# Reading a nanobody interface on a DUF924 protein

The target is a DUF924 family protein from Thioclava. The binding site is mostly helical, with a few loop residues at its edges.

Target sequence: MEQIANITGFWCAQMGPERWFGEDGDLDEEMRRRFARLWRKARVGTLDGWLESAQGAWALIILLDQMPRHMFRAAPEAWAAEAQALDMAHVATARGYDLQVAGPLRQFFYFPYIHAEDPVAQAHGVALFRDRMPEGSVLDARLRQAVIARFGRFPWRNEIIGRRSTEEEARFLWNGGHALLRQGEEMSITLPAATISREDQF

The binder is a 116-residue nanobody, numbered sequentially along its chain.

Starting nanobody: EVQLVESGGGQVETGGSLRLSCQASGSSFSDYYMAWFRQRPGKEREFVATISPDGDTTTYGSSVKGRFTISRDNAKSTVYLQMNSLKPEDTAVYYCYAIVNLVESWGQGTQVTVSS

Structure prediction before any mutation:
């Protein structure tokens, strides 16, 4: 209960939407100091009881899916808990927890789907953004889906996790990768800057 | 959802001090993360300060760090913002913010005007 509130307060009150997807070394260090040990507990299932409520499930997904991207920039740990976060998101959406949460906070139940290197998860995530989030919010999800459809994985992760790029992936990265794909689609739509700008750096 | 009522705004001279209060209605105030935001003329709303439920952890926006202090009194369900060494650029509407059970609550705002 207290740790759920601490995660929620930090994410919503201290960071807020303008900082959720940005880079701030001081916030990263504070997040590591406060939450890295808790993240390790979550990794081994110690916090699975948080799935008994929408608030607990949300905080657990923030801790497993979102916080590592800040705490462990440019390290494999940034993505190490994504499969677990996806499992939690699937439980949460099956229980309707996402529908109990309004505004931009709801989207965090859906990010584990579009972070997955799996076309079935990607399709499900696109449907959730399309059906349960405001118009226009699905655009980042569709962009990620296109990357997974093309490569089966996110090529910008390859170097960091010790995964050899294919020739096609190397050309994609050389040409600017995800940022260039977003540029090519700007003619027909406008994407939220906070959603797009951070993905090229992780 | 909780109701938040700010008070203590007003006009003060440069270099002066002002103390804002925000009283929350509802049970379990000690479970809430509380924050102050402000909206300066022609600007977007910006983070000023936050305080953890137990009061042990505070964080400040860079423009107010060292001059403003956030505190809380859980027995009175009240959060405070002590503003010292006020400058004309601190002129803004100040909003109290709370989050509990993933429900955000905002106060109506209180005007602070710092005259030269």
């Amino acid at each position: 209960m207290e740790q759920i509130a601490n995660i929620t307060g930090f994410w919503c009150a201290q960071m807020g939407p303008e900082r959720w997807f940005g880079e701030d070394g001081d916030l990263d260090e504070e997040m590591r100091r406060r939450f890295a040990r808790l993240w390790r507990k979550a990794r081994v299932g110690t916090l699975d009881g948080w799935l008994e409520s929408a608030q607990g499930a949300w905080a657990l997904i923030i801790l497993l899916d979102q916080m590592p991207r800040h705490m462990f920039r440019a390290a494999p740990e940034a993505w190490a808990a994504e499969a677990q976060a996806l499992d939690m998101a699937h439980v949460a959406t099956a229980r309707g927890y996402d529908l109990q949460v309004a505004g931009p906070l709801r989207q965090f139940f859906y990010f584990p789907y579009i972070h997955a290197e799996d076309p079935v998860a990607q399709a499900h995530g696109v449907a959730l953004f399309r059906d349960r989030m405001p118009e226009g919010s699905v655009l980042d999800a569709r962009l990620r889906q296109a990357v997974i459809a093309r490569f089966g994985r996110f090529p910008w992760r390859n170097e960091i996790i010790g995964r050899r790029s294919t020739e096609e992936e190397a050309r994609f990265l050389w040409n600017g990768g995800h940022a260039l794909l977003r540029q090519g689609e700007e003619m027909s739509i406008t994407l939220p800057a906070a959603t797009i700008s951070r993905e090229d750096q992780f | 959802e909780v109701q938040l009522v700010e008070s203590g705004g007003g006009q003060v001279e440069t270099g002066g001090s002002l103390r804002l209060s925000c009283q929350a209605s509802g049970s379990s105030f000690s479970d809430y993360y509380m924050a102050w935001f402000r909206q300066r003329p022609g600007k977007e709303r910006e983070f000023v300060a936050t305080i953890s439920p137990d009061g042990d952890t505070t964080t400040y926006g860079s423009s107010v760090k060292g001059r403003f202090t956030i505190s809380r009194d859980n027995a009175k369900s009240t959060v405070y913002l002590q503003m010292n060494s006020l400058k004309p650029e601190d002129t803004a509407v100040y909003y109290c913010y709370a989050i509990v059970n993933l429900v955000e609550s905002w106060g109506q705002g209180t005007q602070v005007t710092v005259s030269s």

Nothing here is measured: the complexes are predicted, and effects on binding are judged from those models. Each step makes substitutions in the nanobody and compares the result with the baseline, the best design so far.

## The tip of CDR3

Does the L102->F variant enhance binding to the target? No, it is predicted to reduce binding greatly. In CDR3, L102 rests against the target's Q55, W58 and V101, whereas the variant cannot be placed with confidence. A rigid ring may fit this spot less well than a branched aliphatic chain. Leucine stays.

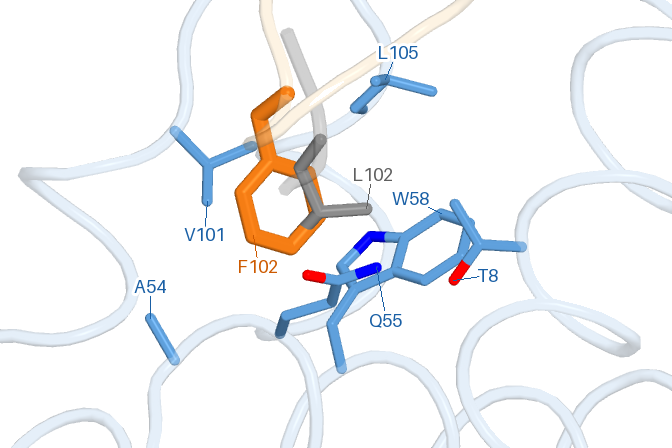
L102->F near target Q55, W58 and V101, with the old side chain gray, the new one orange and target residues blue. Only one of the repeated predictions is pictured each time, with dashes for its possible hydrogen bonds; some don't hold up in repeat predictions, and the text doesn't count them.

## CDR1 and CDR2

Do D31->E, Y33->W and S52->R together leave binding unchanged? No, predicted binding goes up sharply, and all three enter the baseline. In CDR1, W33 gives up tyrosine's hydrogen bond to target R34 but keeps target G9 and A13 and adds F10. The nanobody's A35 and F37 also reach target A13 and G16, respectively.

The broad indole plausibly covers these small helix residues well, though no substitution is isolated. Position 31 makes no lasting contact either way, and in CDR2 the previously unengaged position 52 now puts a positive charge near the target's positive R34.

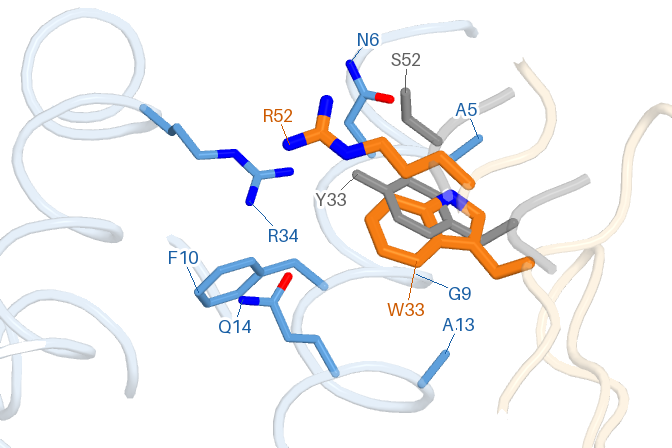
Y33->W and S52->R near target G9, F10, A13 and R34.

Can you determine whether binding rises after F29->A and T50->N? Yes, it rises in the model, and both are kept. Position 29 in CDR1 has no stable contact before or after. In CDR2, T50 lies against target Q14, while N50 sits on target A13 and hydrogen-bonds to its backbone. The nanobody's R52 trades its repulsion with target R34 for a salt bridge to E2, its W33 bonds to the backbone of target A5, and its L102 reaches target L105. The pair seems to settle the whole interface, but the credit cannot be divided.

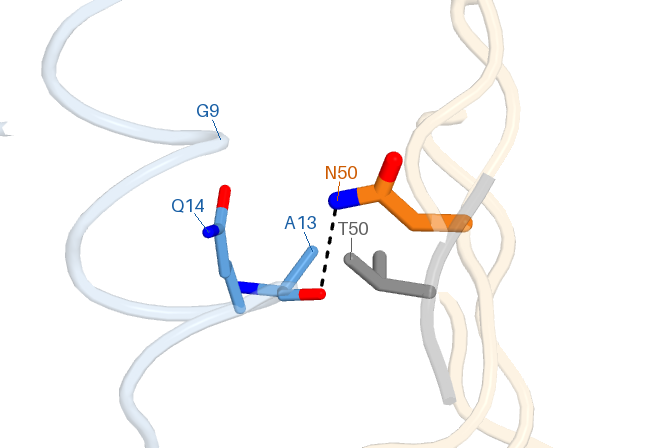
T50->N near target G9, A13 and Q14.

Is it true that S28->G would impair recognition of the target? Not true; predicted recognition stays about steady. Neither residue holds a contact with the target from this CDR1 position, so there is probably little to lose. The baseline keeps serine.

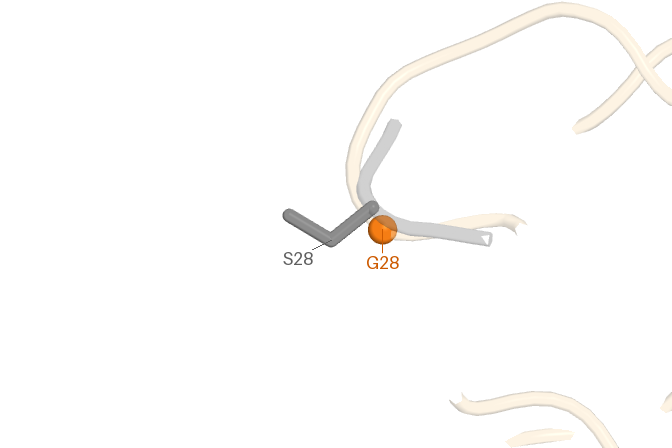
S28->G, with no target residue close enough to draw.

How would E31->D, W33->D and R52->T change the interaction? They are expected to weaken it greatly and are dropped. D33 keeps only target G9, losing A13 and the bond to A5. T52 merely grazes target R34, where arginine has a salt bridge to E2 and a hydrogen bond to N6. D31 just brushes target A5.

Elsewhere, the nanobody's N50 loses its bond to target A13 and its R45 loses a salt bridge to target E18. New contacts with target Q14 apparently cannot make up for the missing ring and charge.

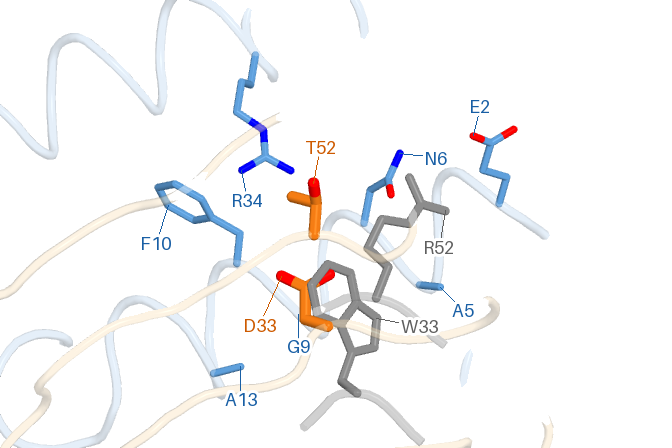
W33->D and R52->T near target E2, A5, N6, G9, A13 and R34.

Which label fits P53->Y: beneficial, detrimental or neutral? Beneficial, by prediction, so it joins the baseline. Neither residue engages the target steadily, and the nanobody's N101 even loses its packing against target Q55. The contacts do not explain the gain, though replacing proline might let CDR2 relax.

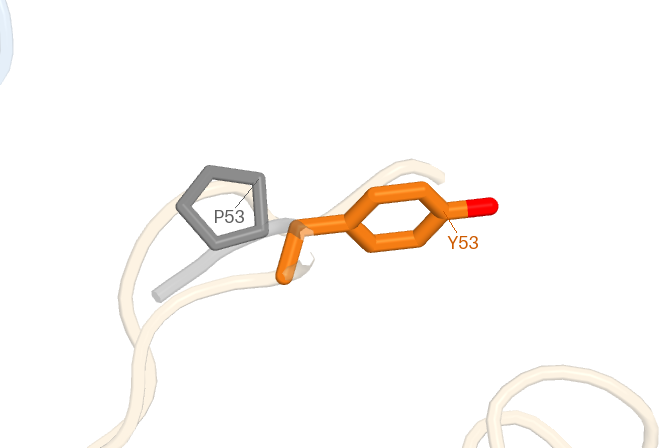
P53->Y, with no target residue near enough to show.

## Around the target's C12 and A13

Does the Y97->R variant enhance binding? No, modelled binding drops steeply, and tyrosine stays. At the base of CDR3, Y97 covers target C12 and A13, while the arginine variant finds no reliable placement. A flexible, charged chain is probably a poor substitute for a ring on this nonpolar patch.

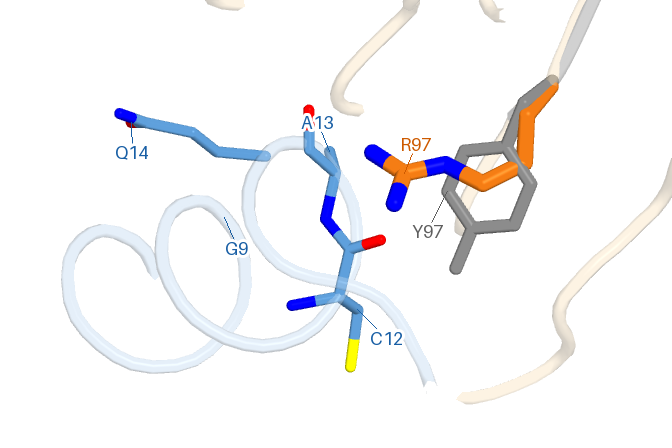
Y97->R laid onto the baseline pose, near target C12 and A13.

Do A35->Q, N101->H and E104->S leave binding unchanged? No, predicted binding goes far down, and none is kept. In the baseline, A35 sits against target A13, N101 skims target Q55, and E104 leans on target L105. The variant has no dependable binding geometry. Glutamine may crowd the place alanine fills, but either CDR3 substitution could also be responsible.

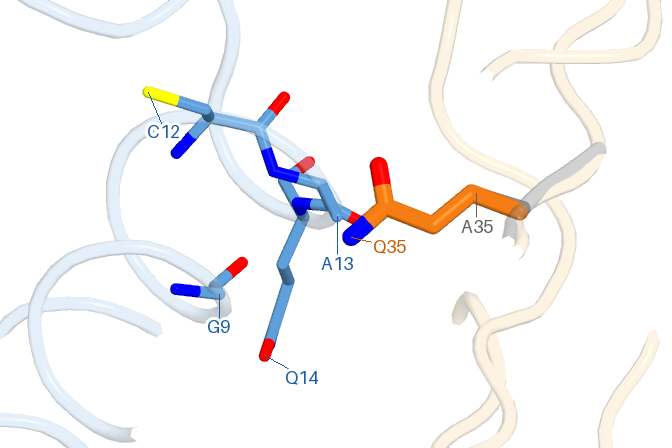
A35->Q laid onto the baseline pose, near target C12, A13 and Q14.

Can you determine whether binding rises after W33->T and E104->I? No, it is computed to fall heavily, so the baseline stands. The variant's position on the target is uncertain. Threonine is probably too small to reproduce tryptophan's cover of target G9 and A13 and its bond to A5, although replacing E104 beside target L105 may matter too.

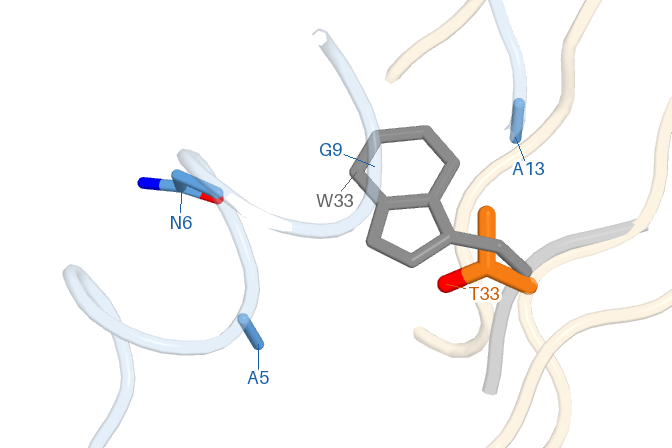
W33->T laid onto the baseline pose, near target A5, G9 and A13.

Is it true that R52->Y with Y97->H would impair recognition? True, predicted recognition is badly impaired, and both are discarded. No convincing complex emerges. Tyrosine cannot replace arginine's salt bridge to target E2, and histidine offers target C12 and A13 a smaller, more polar ring. Either could account for the loss.

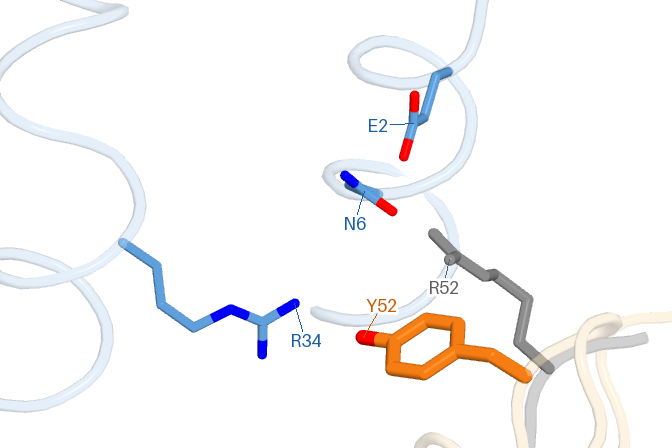
R52->Y laid onto the baseline pose, near target E2, N6 and R34.

## CDR3 and the patch around target W58

How would N101->H with L102->F change the interaction? In the model they weaken it greatly, and neither carries forward. H101 loses asparagine's faint touch on target Q55. F102 keeps leucine's target partners, Q55, W58, V101 and L105, and adds T8. These contacts do not explain the drop, but it agrees with the result for L102->F alone: touching more need not mean fitting better.

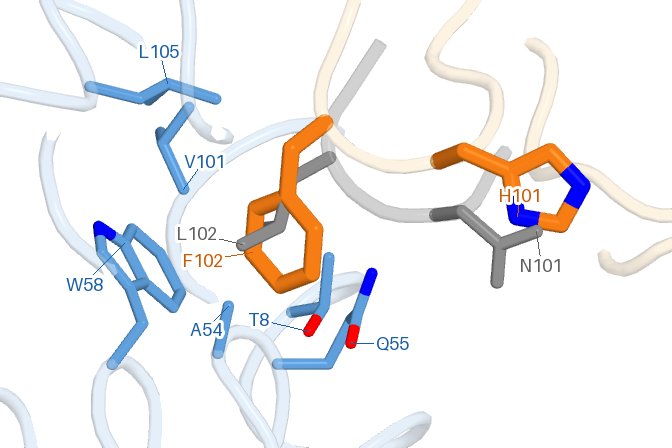
L102->F and N101->H near target T8, Q55, W58, V101 and L105.

Which label fits Y32->H, L102->F and E104->D together: beneficial, detrimental or neutral? Strongly detrimental, as predicted, so the baseline holds. Y32 in CDR1 has no regular target partner, while L102 and E104 both meet target L105. The variant cannot be positioned reliably. Phenylalanine is the likeliest cause given its earlier showing, though the shorter aspartate may contribute.

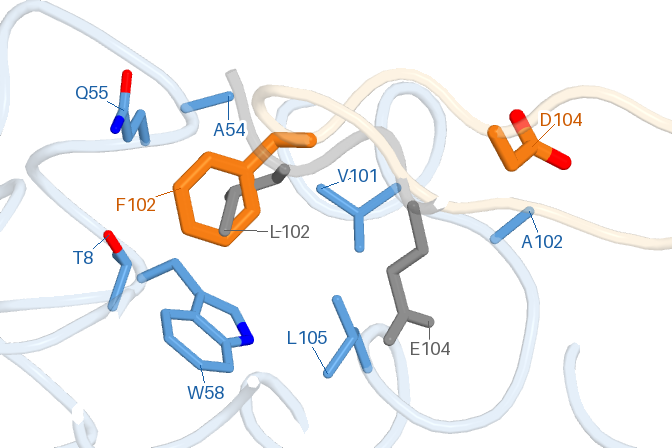
L102->F and E104->D near target Q55, W58, V101 and L105.

Does the Y97->T, L102->Y variant enhance binding? No, it is expected to reduce binding severely and is set aside. Its binding mode is unresolved. It removes the ring over target C12 and A13 and puts one where leucine meets target W58 and V101, so both sites plausibly suffer.

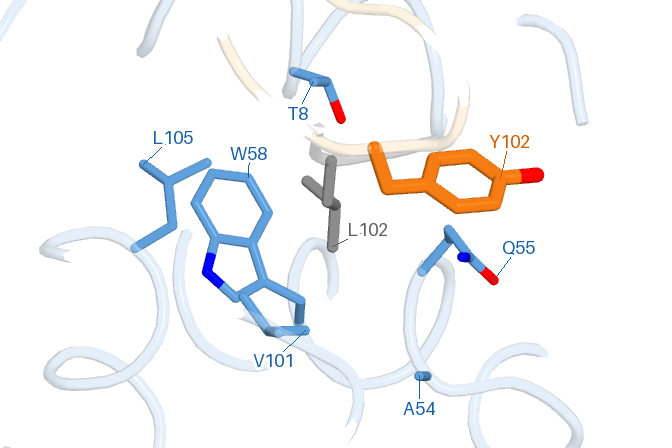
L102->Y laid onto the baseline pose, near target Q55, W58, V101 and L105.

Do Y97->N and E104->T leave binding unchanged? No, computed binding goes down sharply, and neither is retained. N97 only grazes target C12 and A13, and T104 only grazes target L105, where the longer originals pack. The nanobody's I99 also loses target T8, although its F37 gains target G16. The shorter side chains appear to loosen the hold of CDR3.

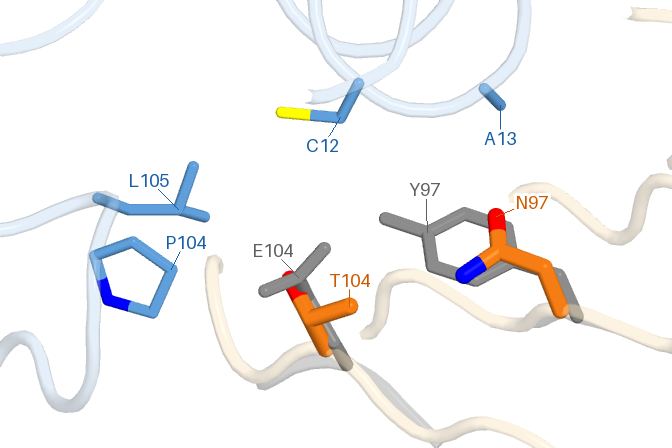
Y97->N and E104->T near target C12, A13, P104 and L105.

Can you determine whether binding rises after Y97->W, I99->S and L102->Q? No, it is predicted to fall a long way, leaving the baseline in place. The model gives no trustworthy arrangement. Serine and glutamine replace the nonpolar chains that meet target T8 and C12 and the W58 patch, respectively, which probably costs packing. Whether tryptophan alone could serve over target C12 and A13 remains open.

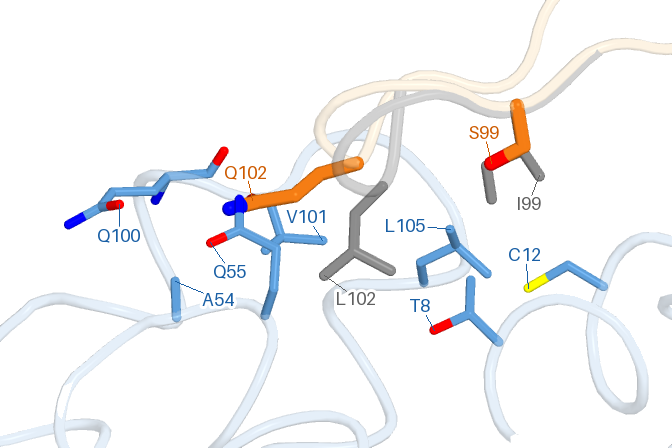
L102->Q and I99->S laid onto the baseline pose, near target T8, C12, Q55, V101 and L105.

## CDR2 and the target's backbone

Is it true that N50->D would impair recognition? True, modelled recognition is severely impaired, and asparagine stays. N50 lies on target A13 and bonds to its backbone, whereas the aspartate variant has no well-defined placement. The two are nearly the same shape, but aspartate is charged and cannot donate a hydrogen bond, so it probably faces a backbone carbonyl it cannot satisfy.

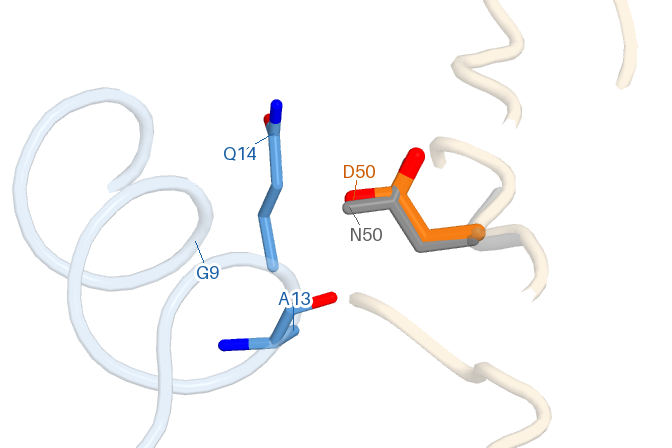
N50->D laid onto the baseline pose, near target G9, A13 and Q14.

## What the target wants

The best design carries F29->A, D31->E, Y33->W, T50->N, S52->R and P53->Y. Its interface is modelled with confidence, and its predicted binding is far better than that of the start.

Final nanobody: EVQLVESGGGQVETGGSLRLSCQASGSSASEYWMAWFRQRPGKEREFVANIRYDGDTTTYGSSVKGRFTISRDNAKSTVYLQMNSLKPEDTAVYYCYAIVNLVESWGQGTQVTVSS

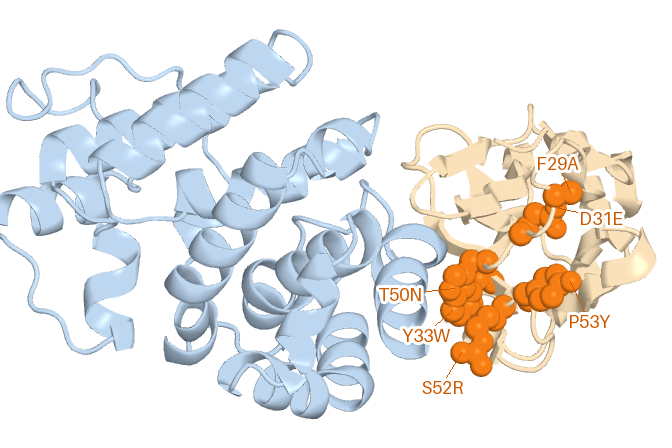
The whole final complex, with the target pale blue, the nanobody pale orange and side chains that differ from the start as orange spheres.

The predictions favor close cover of the target's helix from T8 to Q14, centred on A13. On the nanobody, that means a large ring at W33, tyrosine at 97, a nonpolar chain at I99 and probably a small residue at A35, backed by framework F37 and F47. Position 50 favors a neutral hydrogen-bond donor such as asparagine.

Beside this core, the models favor leucine at 102 against target Q55, W58, V101 and L105, with E104 long enough to reach L105. Complementary charges line the edges, where nanobody R52, R45 and E44 pair with target E2, E18 and R19, respectively. Tyrosine is also favored at 53, for reasons the contacts do not reveal.

Single substitutions argue most clearly against aspartate at 50, arginine at 97 and phenylalanine at 102. Combined ones suggest, less firmly, avoiding smaller residues at 33, 97, 99 and 104 and keeping the positive charge at 52.